# Designing a nanobody against a Nocardioides barstar domain protein

The target is a barstar (barnase inhibitor) domain-containing protein from Nocardioides.

Target sequence: MSGLAPLLARRHPAGVYRWEAAYDVDQVASVVHAAHWSFHHVDGVAAATKRELLAALGVALEFPATYGQNLDALADLLDDLAGPTLLLWDEWGLLAREDERTFATLLQIFSERADDAVRPPFAVLLRGAGPEVVGLGLLD

Starting nanobody, numbered sequentially along the chain: EVKLVESGGGLVQPGGSLRLSCAASGSSLGFWNAGWYRQTPGKQRDLVADITALGTLNYGDSVKGRFTISRDNTKNTVYLQMNSLKPEDTAVYYCYGLNWRGVRYWGQGTQVTVSS

Computed backbone of the complex, before any changes:
Amino acid sequence: MSGLAPLLARRHPAGVYRWEAAYDVDQVASVVHAAHWSFHHVDGVAAATKRELLAALGVALEFPATYGQNLDALADLLDDLAGPTLLLWDEWGLLAREDERTFATLLQIFSERADDAVRPPFAVLLRGAGPEVVGLGLLD
Amino acid sequence: EVKLVESGGGLVQPGGSLRLSCAASGSSLGFWNAGWYRQTPGKQRDLVADITALGTLNYGDSVKGRFTISRDNTKNTVYLQMNSLKPEDTAVYYCYGLNWRGVRYWGQGTQVTVSS
């Protein structure tokens, strides 16, 4: 996808975006690492509840063992990411449809972190089918 | 540190239009619950319109069909397009935002006066 290269080159703003590219996760990881970004993946099939997603985020983002697996702790630990970070969330629509409140809160947390210009770039790509969300743009 | 600043109020004739803007600083309003309340002297603030984090639009009964709320995340701004204005729409209009921690922020208010 042409949208990924400009993002990793910092020619496109970091943020939370829908992404429709069909690359294997390993292919995405290779491209992201070549750009000197950290890459992390959440498989939404295994993370369709609040508890499952918060646990999966902790594993994926390599949070310390003291991570309390709650939304406040997630927000705090995202501030501590050491470098440019890309999170790919496949099948995001499962949580989004089953727990809209948690999904909305996650969008706010991710967007606030991504908009923090004094910290390293942070981007989240939402891939797979999901509900329509006003303000959620497509990375193309 | 979050600030909301309204603009676009003023005096308008019945049947006229105004567009209110609410510019945010100190945080992104992207995916916040955000919107507009209005208040006439001696009354509580009434919901005019809001947009939820996922984009659901809610309108007060008296403005439905005449007012449109929208959000432009590139400008960190929420808008209220007010058409077919009536004298009973005269009020101070307040922008609000509600973050995921449940903290509600208010702007300073902008006066809208609909009078012939």

All structures and outcomes here are computed, not measured in an experiment.

Step 1. The swaps L54R/L98F/R101D give a nanobody predicted to bind far worse than the start, which remains the working design. Originally, Leu54 in the binder's CDR2 loop rests against target Glu100, Phe103, Ala104 and Val133. In CDR3, Leu98 grazes target Gln108 and Arg101 forms a salt bridge with target Asp72. The variant cannot be placed reliably, so its contacts are unknown. Arginine may suit the largely nonpolar patch poorly, and aspartate may repel Asp72, but the effects cannot be separated.

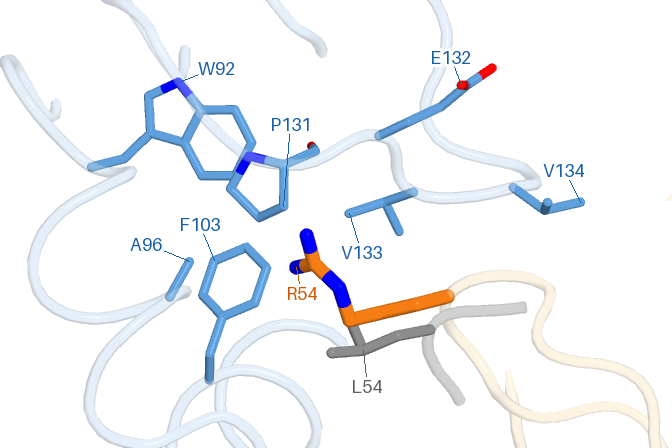
L54R, with the variant laid onto the earlier pose, shows the old side chain in gray, the new one in orange, and target residues including Phe103, Pro131 and Val133 in blue. The close-ups each come from a single predicted structure, whose polar contacts are dashed; the text follows the consensus of the predictions, so the two can differ.

Step 2. With V103T, predicted binding stays about the same, and the swap is not kept. Neither valine nor threonine at this CDR3 position makes lasting contact with the target. The salt bridge from binder Arg101 to target Asp72 disappears, which suggests that this pairing is dispensable.

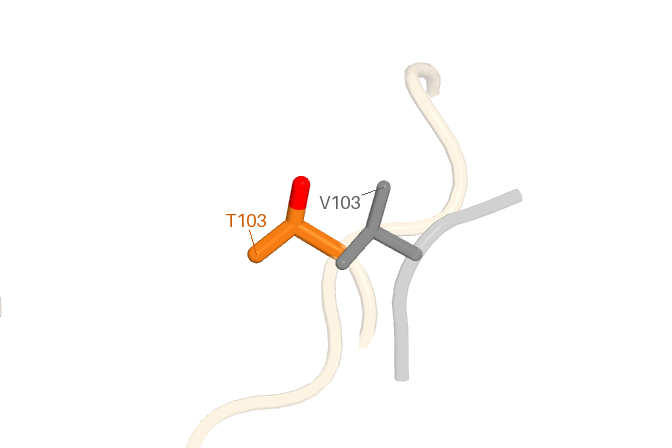
V103T is shown with no target residue near enough to draw.

Step 3. S28Y, in CDR1, is predicted to bind about as well as the working design and is set aside. Binder Ser28 lies against target Asp115 and hydrogen bonds to it. Tyrosine instead bonds to Asp115 through its backbone and reaches the backbone of target Gly135 with its side chain. Meanwhile, binder Phe31 loses target Val133 and binder Trp100 loses target Leu71, so gains and losses may cancel.

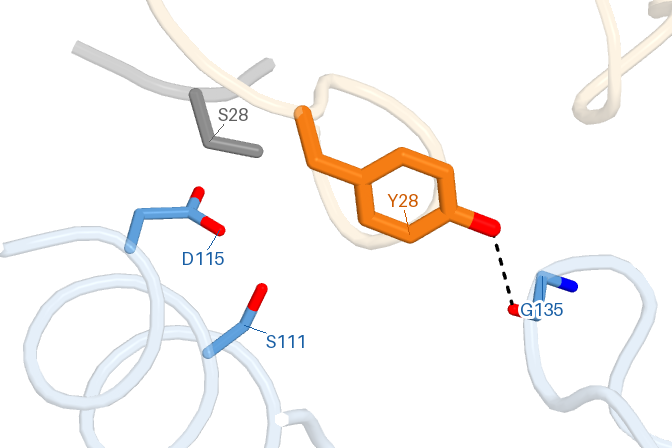
S28Y appears beside target Ser111, Asp115 and Gly135.

Step 4. G30A/L54M/L57G is predicted to bind better and becomes the working design. Like the leucine before it, binder Met54 touches target Glu100, Phe103 and Val133, but it trades Ala104 for Pro131 and adds a hydrogen bond between its backbone and that of target Val134. Flexible, unbranched methionine may help CDR2 settle against this target loop. Binder position 30 still only brushes target Gln108 and Ser111, and position 57 has no stable contact either way. The contacts point toward Met54, although it is not tested alone.

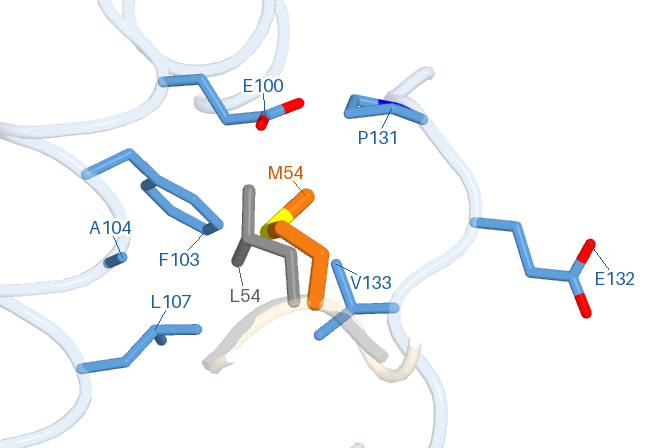
L54M is shown among target residues including Glu100, Phe103, Pro131 and Val133.

Step 5. F31V makes predicted binding far worse and is discarded. Phe31, in CDR1, nestles among target Leu107, Ser111, Val133, Gly135 and Leu136, while its backbone hydrogen bonds to Gln108. With valine, no dependable binding arrangement emerges. The small, branched side chain probably cannot fill this mostly hydrophobic space between helix and loop.

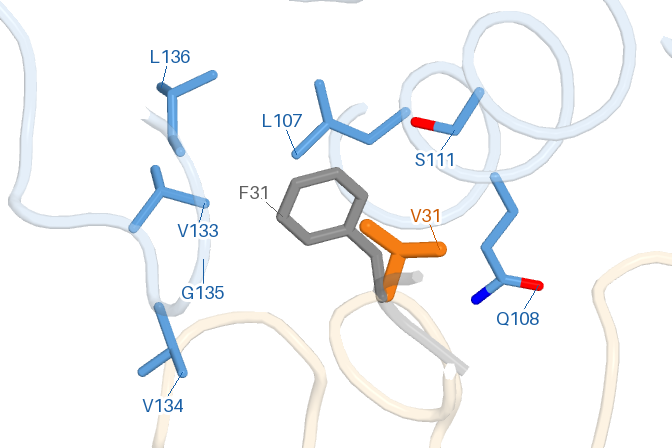
F31V is surrounded by target residues including Leu107, Ser111, Val133 and Leu136.

Step 6. The CDR3 swap N99F is predicted to bind far worse, so asparagine stays. Binder Asn99 only skims target Gln108, whereas phenylalanine presses against target Glu112. Over in CDR2, however, Ala53 loses its contact with target Ala104, and Met54 loses its backbone bond to target Val134. The bulky ring may shift the nanobody, gaining a local contact at the expense of the fit elsewhere.

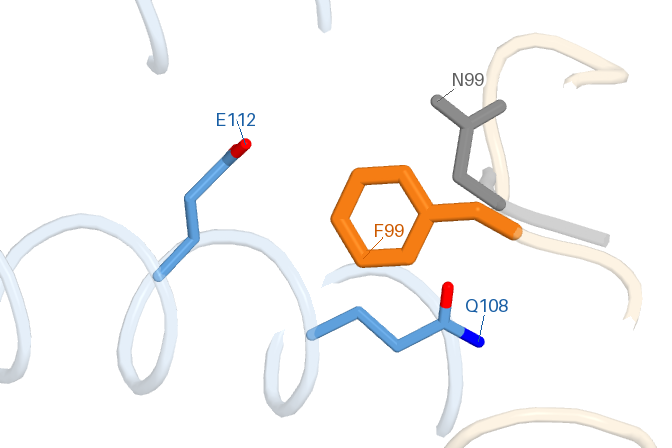
N99F is drawn with target Gln108 and Glu112.

Step 7. Combining M54L/W100Y/V103T leads to much worse predicted binding, and the working design stands. Binder Trp100 spreads across target Leu71, Asp72, Ala75, Thr105, Gln108 and Ile109, hydrogen bonding to Glu112 and, through its backbone, to Gln108. The variant has no trustworthy placement. Since V103T alone changed little, the likelier causes are the smaller ring at position 100, the return to leucine at 54, or both.

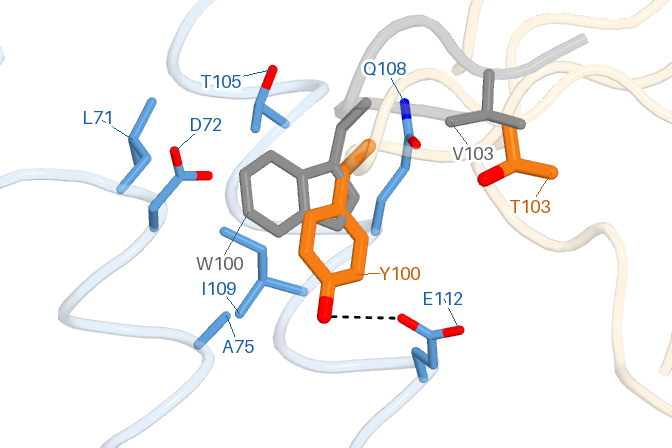
W100Y and V103T are shown with target residues including Leu71, Asp72, Ile109 and Glu112.

Step 8. S28I/A53D/W100L is predicted to bind far worse and is dropped. No convincing complex is found, leaving only the old contacts as clues. Isoleucine lacks the hydroxyl that binder Ser28 offers target Asp115, aspartate puts a charge where binder Ala53 meets target Ala104, and leucine covers less surface than binder Trp100. Any of these could contribute.

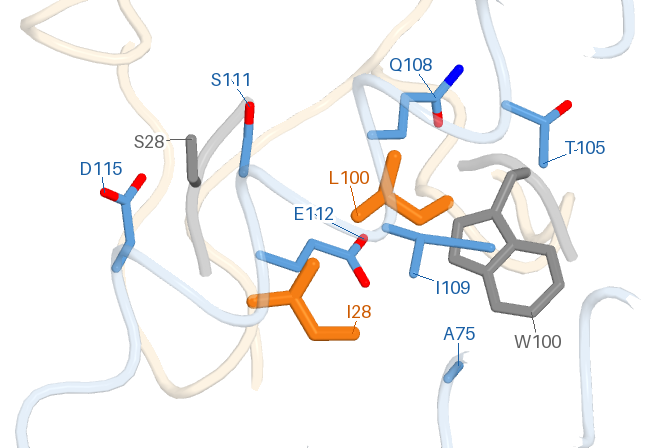
W100L and S28I, with the variant laid onto the earlier pose, appear with target residues including Gln108, Ile109 and Asp115.

Step 9. After W32P, the nanobody is predicted to bind much worse, so tryptophan is retained. Trp32 of CDR1 leans on target Gln108, and the proline variant cannot be positioned with any certainty. Proline removes the broad ring and restricts the backbone, which may also disturb the neighboring binder Phe31.

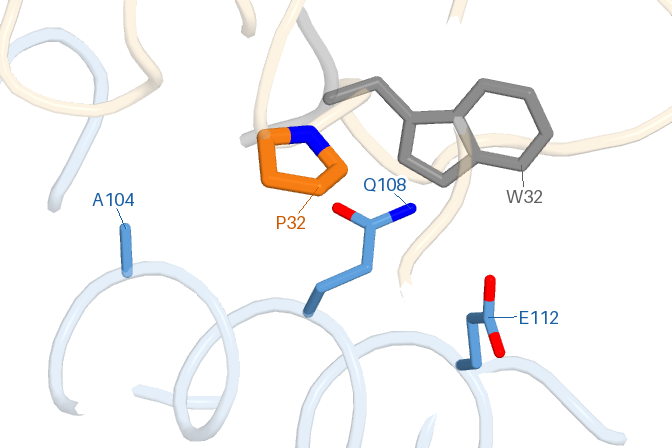
W32P is pictured with target Ala104, Gln108 and Glu112.

Step 10. L29F is predicted to bind better and joins the working design. Neither leucine nor phenylalanine at this CDR1 position touches the target consistently, so contacts do not explain the gain. One possibility is that the larger ring supports the loop from within the nanobody.

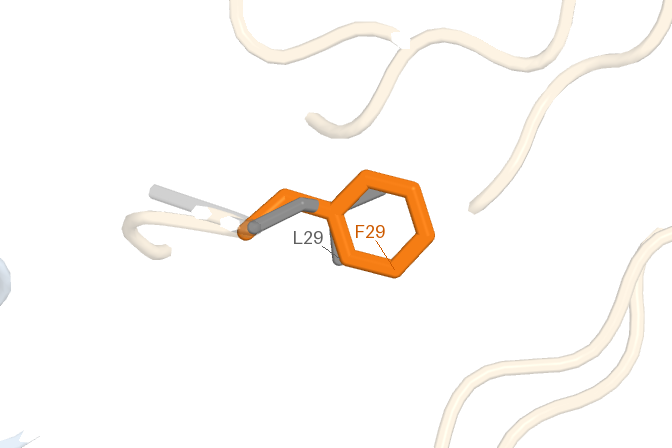
L29F is shown with no target residue within drawing distance.

Step 11. G55F/G102N/V103T yields better predicted binding, and all three swaps carry forward. Binder position 55 hardly meets target Val134 as either glycine or phenylalanine, and positions 102 and 103 still make no sustained contact. The change shows up in nearby CDR2 residues: Ile51 and Thr56 now lie against Val134, and the backbone bond to it passes from Met54 to Ala53. Met54 also lets go of target Val133. Replacing a flexible glycine may reshape CDR2, though the CDR3 swaps could contribute too.

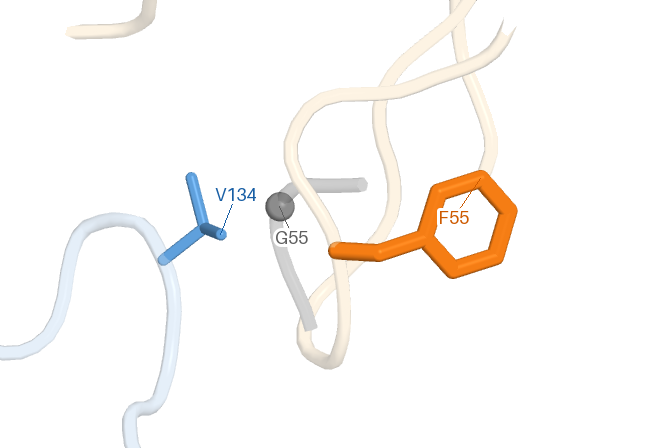
G55F is drawn next to target Val134.

Step 12. With S27K/F55L/W100Y, the design is predicted to bind far worse, and none of the swaps is kept. Binder position 27 loses its faint contact with target Glu112, while position 55 remains at the fringe of target Val134. Binder Tyr100 holds on to target Thr105, Gln108 and Ile109, but gives up Leu71, Asp72, Ala75 and the hydrogen bond to Glu112. Losing tryptophan is a plausible cause, though not an isolated one.

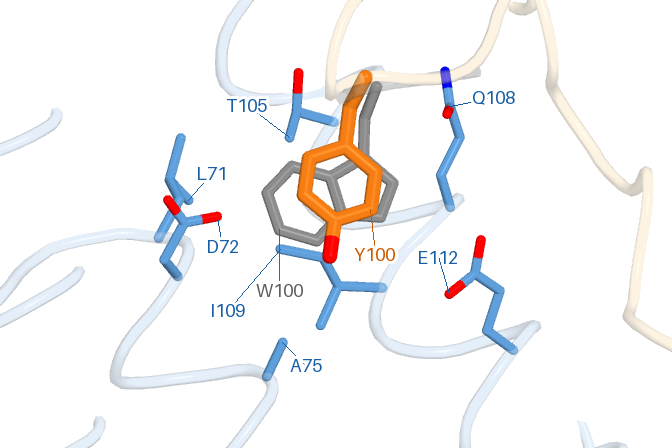
W100Y is shown with target residues including Leu71, Ala75, Thr105 and Ile109.

Step 13. T56W/N99T/W100Y is also predicted to bind far worse and is left behind. Binder position 56 still touches target Val134, and Thr99 only grazes target Gln108 and Glu112. This time binder Tyr100 reaches the same packing partners as tryptophan and hydrogen bonds to target Asp72, so lost reach cannot be the whole story for tyrosine. Binder Met54 gains target Ala104 and Val133, but Ser28 stops resting on target Glu112 and Asp115, despite a new backbone bond to the latter. Binder Phe31 also loses its bond to target Gln108. A poorer seating of CDR1 may outweigh the gains.

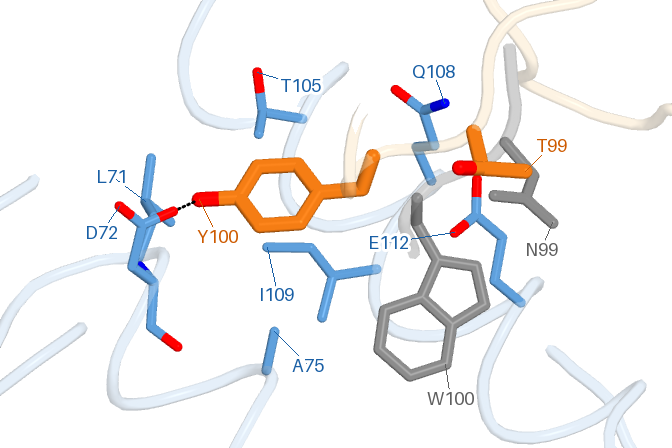
W100Y and N99T, with the old binder laid onto the new pose, appear with target residues including Asp72, Gln108 and Glu112.

Step 14. Predicted binding is far worse for W32Y/F55D/T56S, leaving the working design unchanged. Binder Tyr32 keeps target Gln108 and adds a hydrogen bond to Glu112, and binder Ser27 gains bonds to target Asp115. However, binder Asp55 brings a charge near the nonpolar target Val134, Ser56 no longer holds that valine, and Phe31 loses target Val133 and Leu136. The new polar contacts apparently do not repay the lost hydrophobic packing.

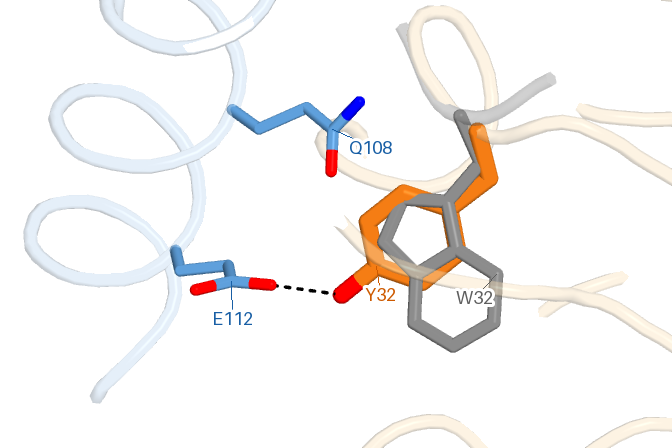
W32Y sits beside target Gln108 and Glu112.

Step 15. A30E/W32Q/A53W is predicted to bind far worse and is not adopted. Its position on the target is too uncertain to read new contacts. Glutamate adds charge where binder Ala30 skirts target Gln108 and Ser111, and glutamine removes the ring that binder Trp32 lays on Gln108. Tryptophan may also crowd the spot where binder Ala53 meets target Ala104 and bonds to Val134. No single swap can be blamed.

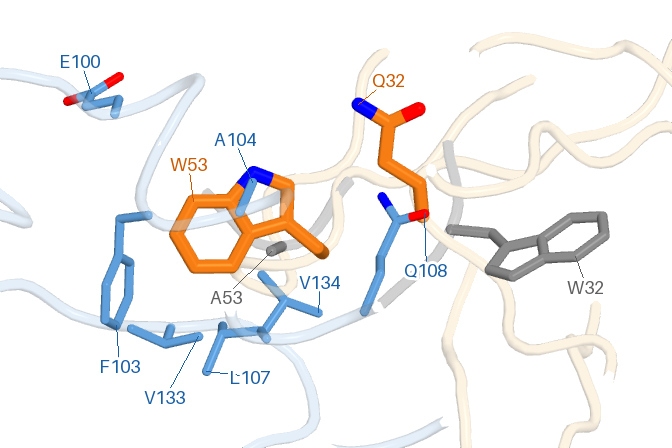
A53W and W32Q, with the variant laid onto the earlier pose, are shown with target residues including Ala104, Gln108 and Val134.

The best design is the one from step 11, carrying L29F/G30A/L54M/G55F/L57G/G102N/V103T. It is predicted to bind far better than the start, with a confidently modelled interface.

Final sequence: EVKLVESGGGLVQPGGSLRLSCAASGSSFAFWNAGWYRQTPGKQRDLVADITAMFTGNYGDSVKGRFTISRDNTKNTVYLQMNSLKPEDTAVYYCYGLNWRNTRYWGQGTQVTVSS

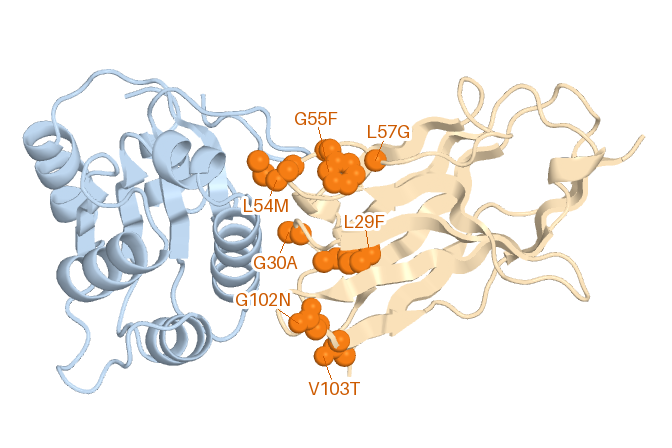
The whole final complex shows the target in pale blue and the binder in pale orange, with side chains that differ from the start as orange spheres.

The predictions favor a binder that sets large aromatic side chains around the target helix bearing Gln108. Binder Phe31 fills the hydrophobic space by target Leu107, Val133 and Leu136, Trp32 covers Gln108, and Trp100 spans target Leu71 and Ile109. Single swaps support the first two. Every replacement of Trp100 fares far worse, though always alongside other swaps. Polar binder residues complete this side, with Ser28 bonding to target Asp115 and Arg101 now pairing with target Glu112.

In CDR2, the favored pattern is a small Ala53 whose backbone bonds to target Val134, a flexible nonpolar Met54 against target Phe103 and Pro131, and Ile51 and Thr56 around Val134. The binder's framework helps, with Arg71 against target Val134 and Gly135, and Asn73 bonding to the Gly135 backbone. Binder Phe29 improves predicted binding without a lasting contact of its own.

The predictions argue against a small side chain at binder position 31, proline at 32 and a bulky ring at 99. Less directly, they disfavor smaller residues at 100, bulk at 53 and charges at 53 through 55. Extra hydrogen bonds appear to be a poor trade when they come with looser packing around the binder's aromatic anchors.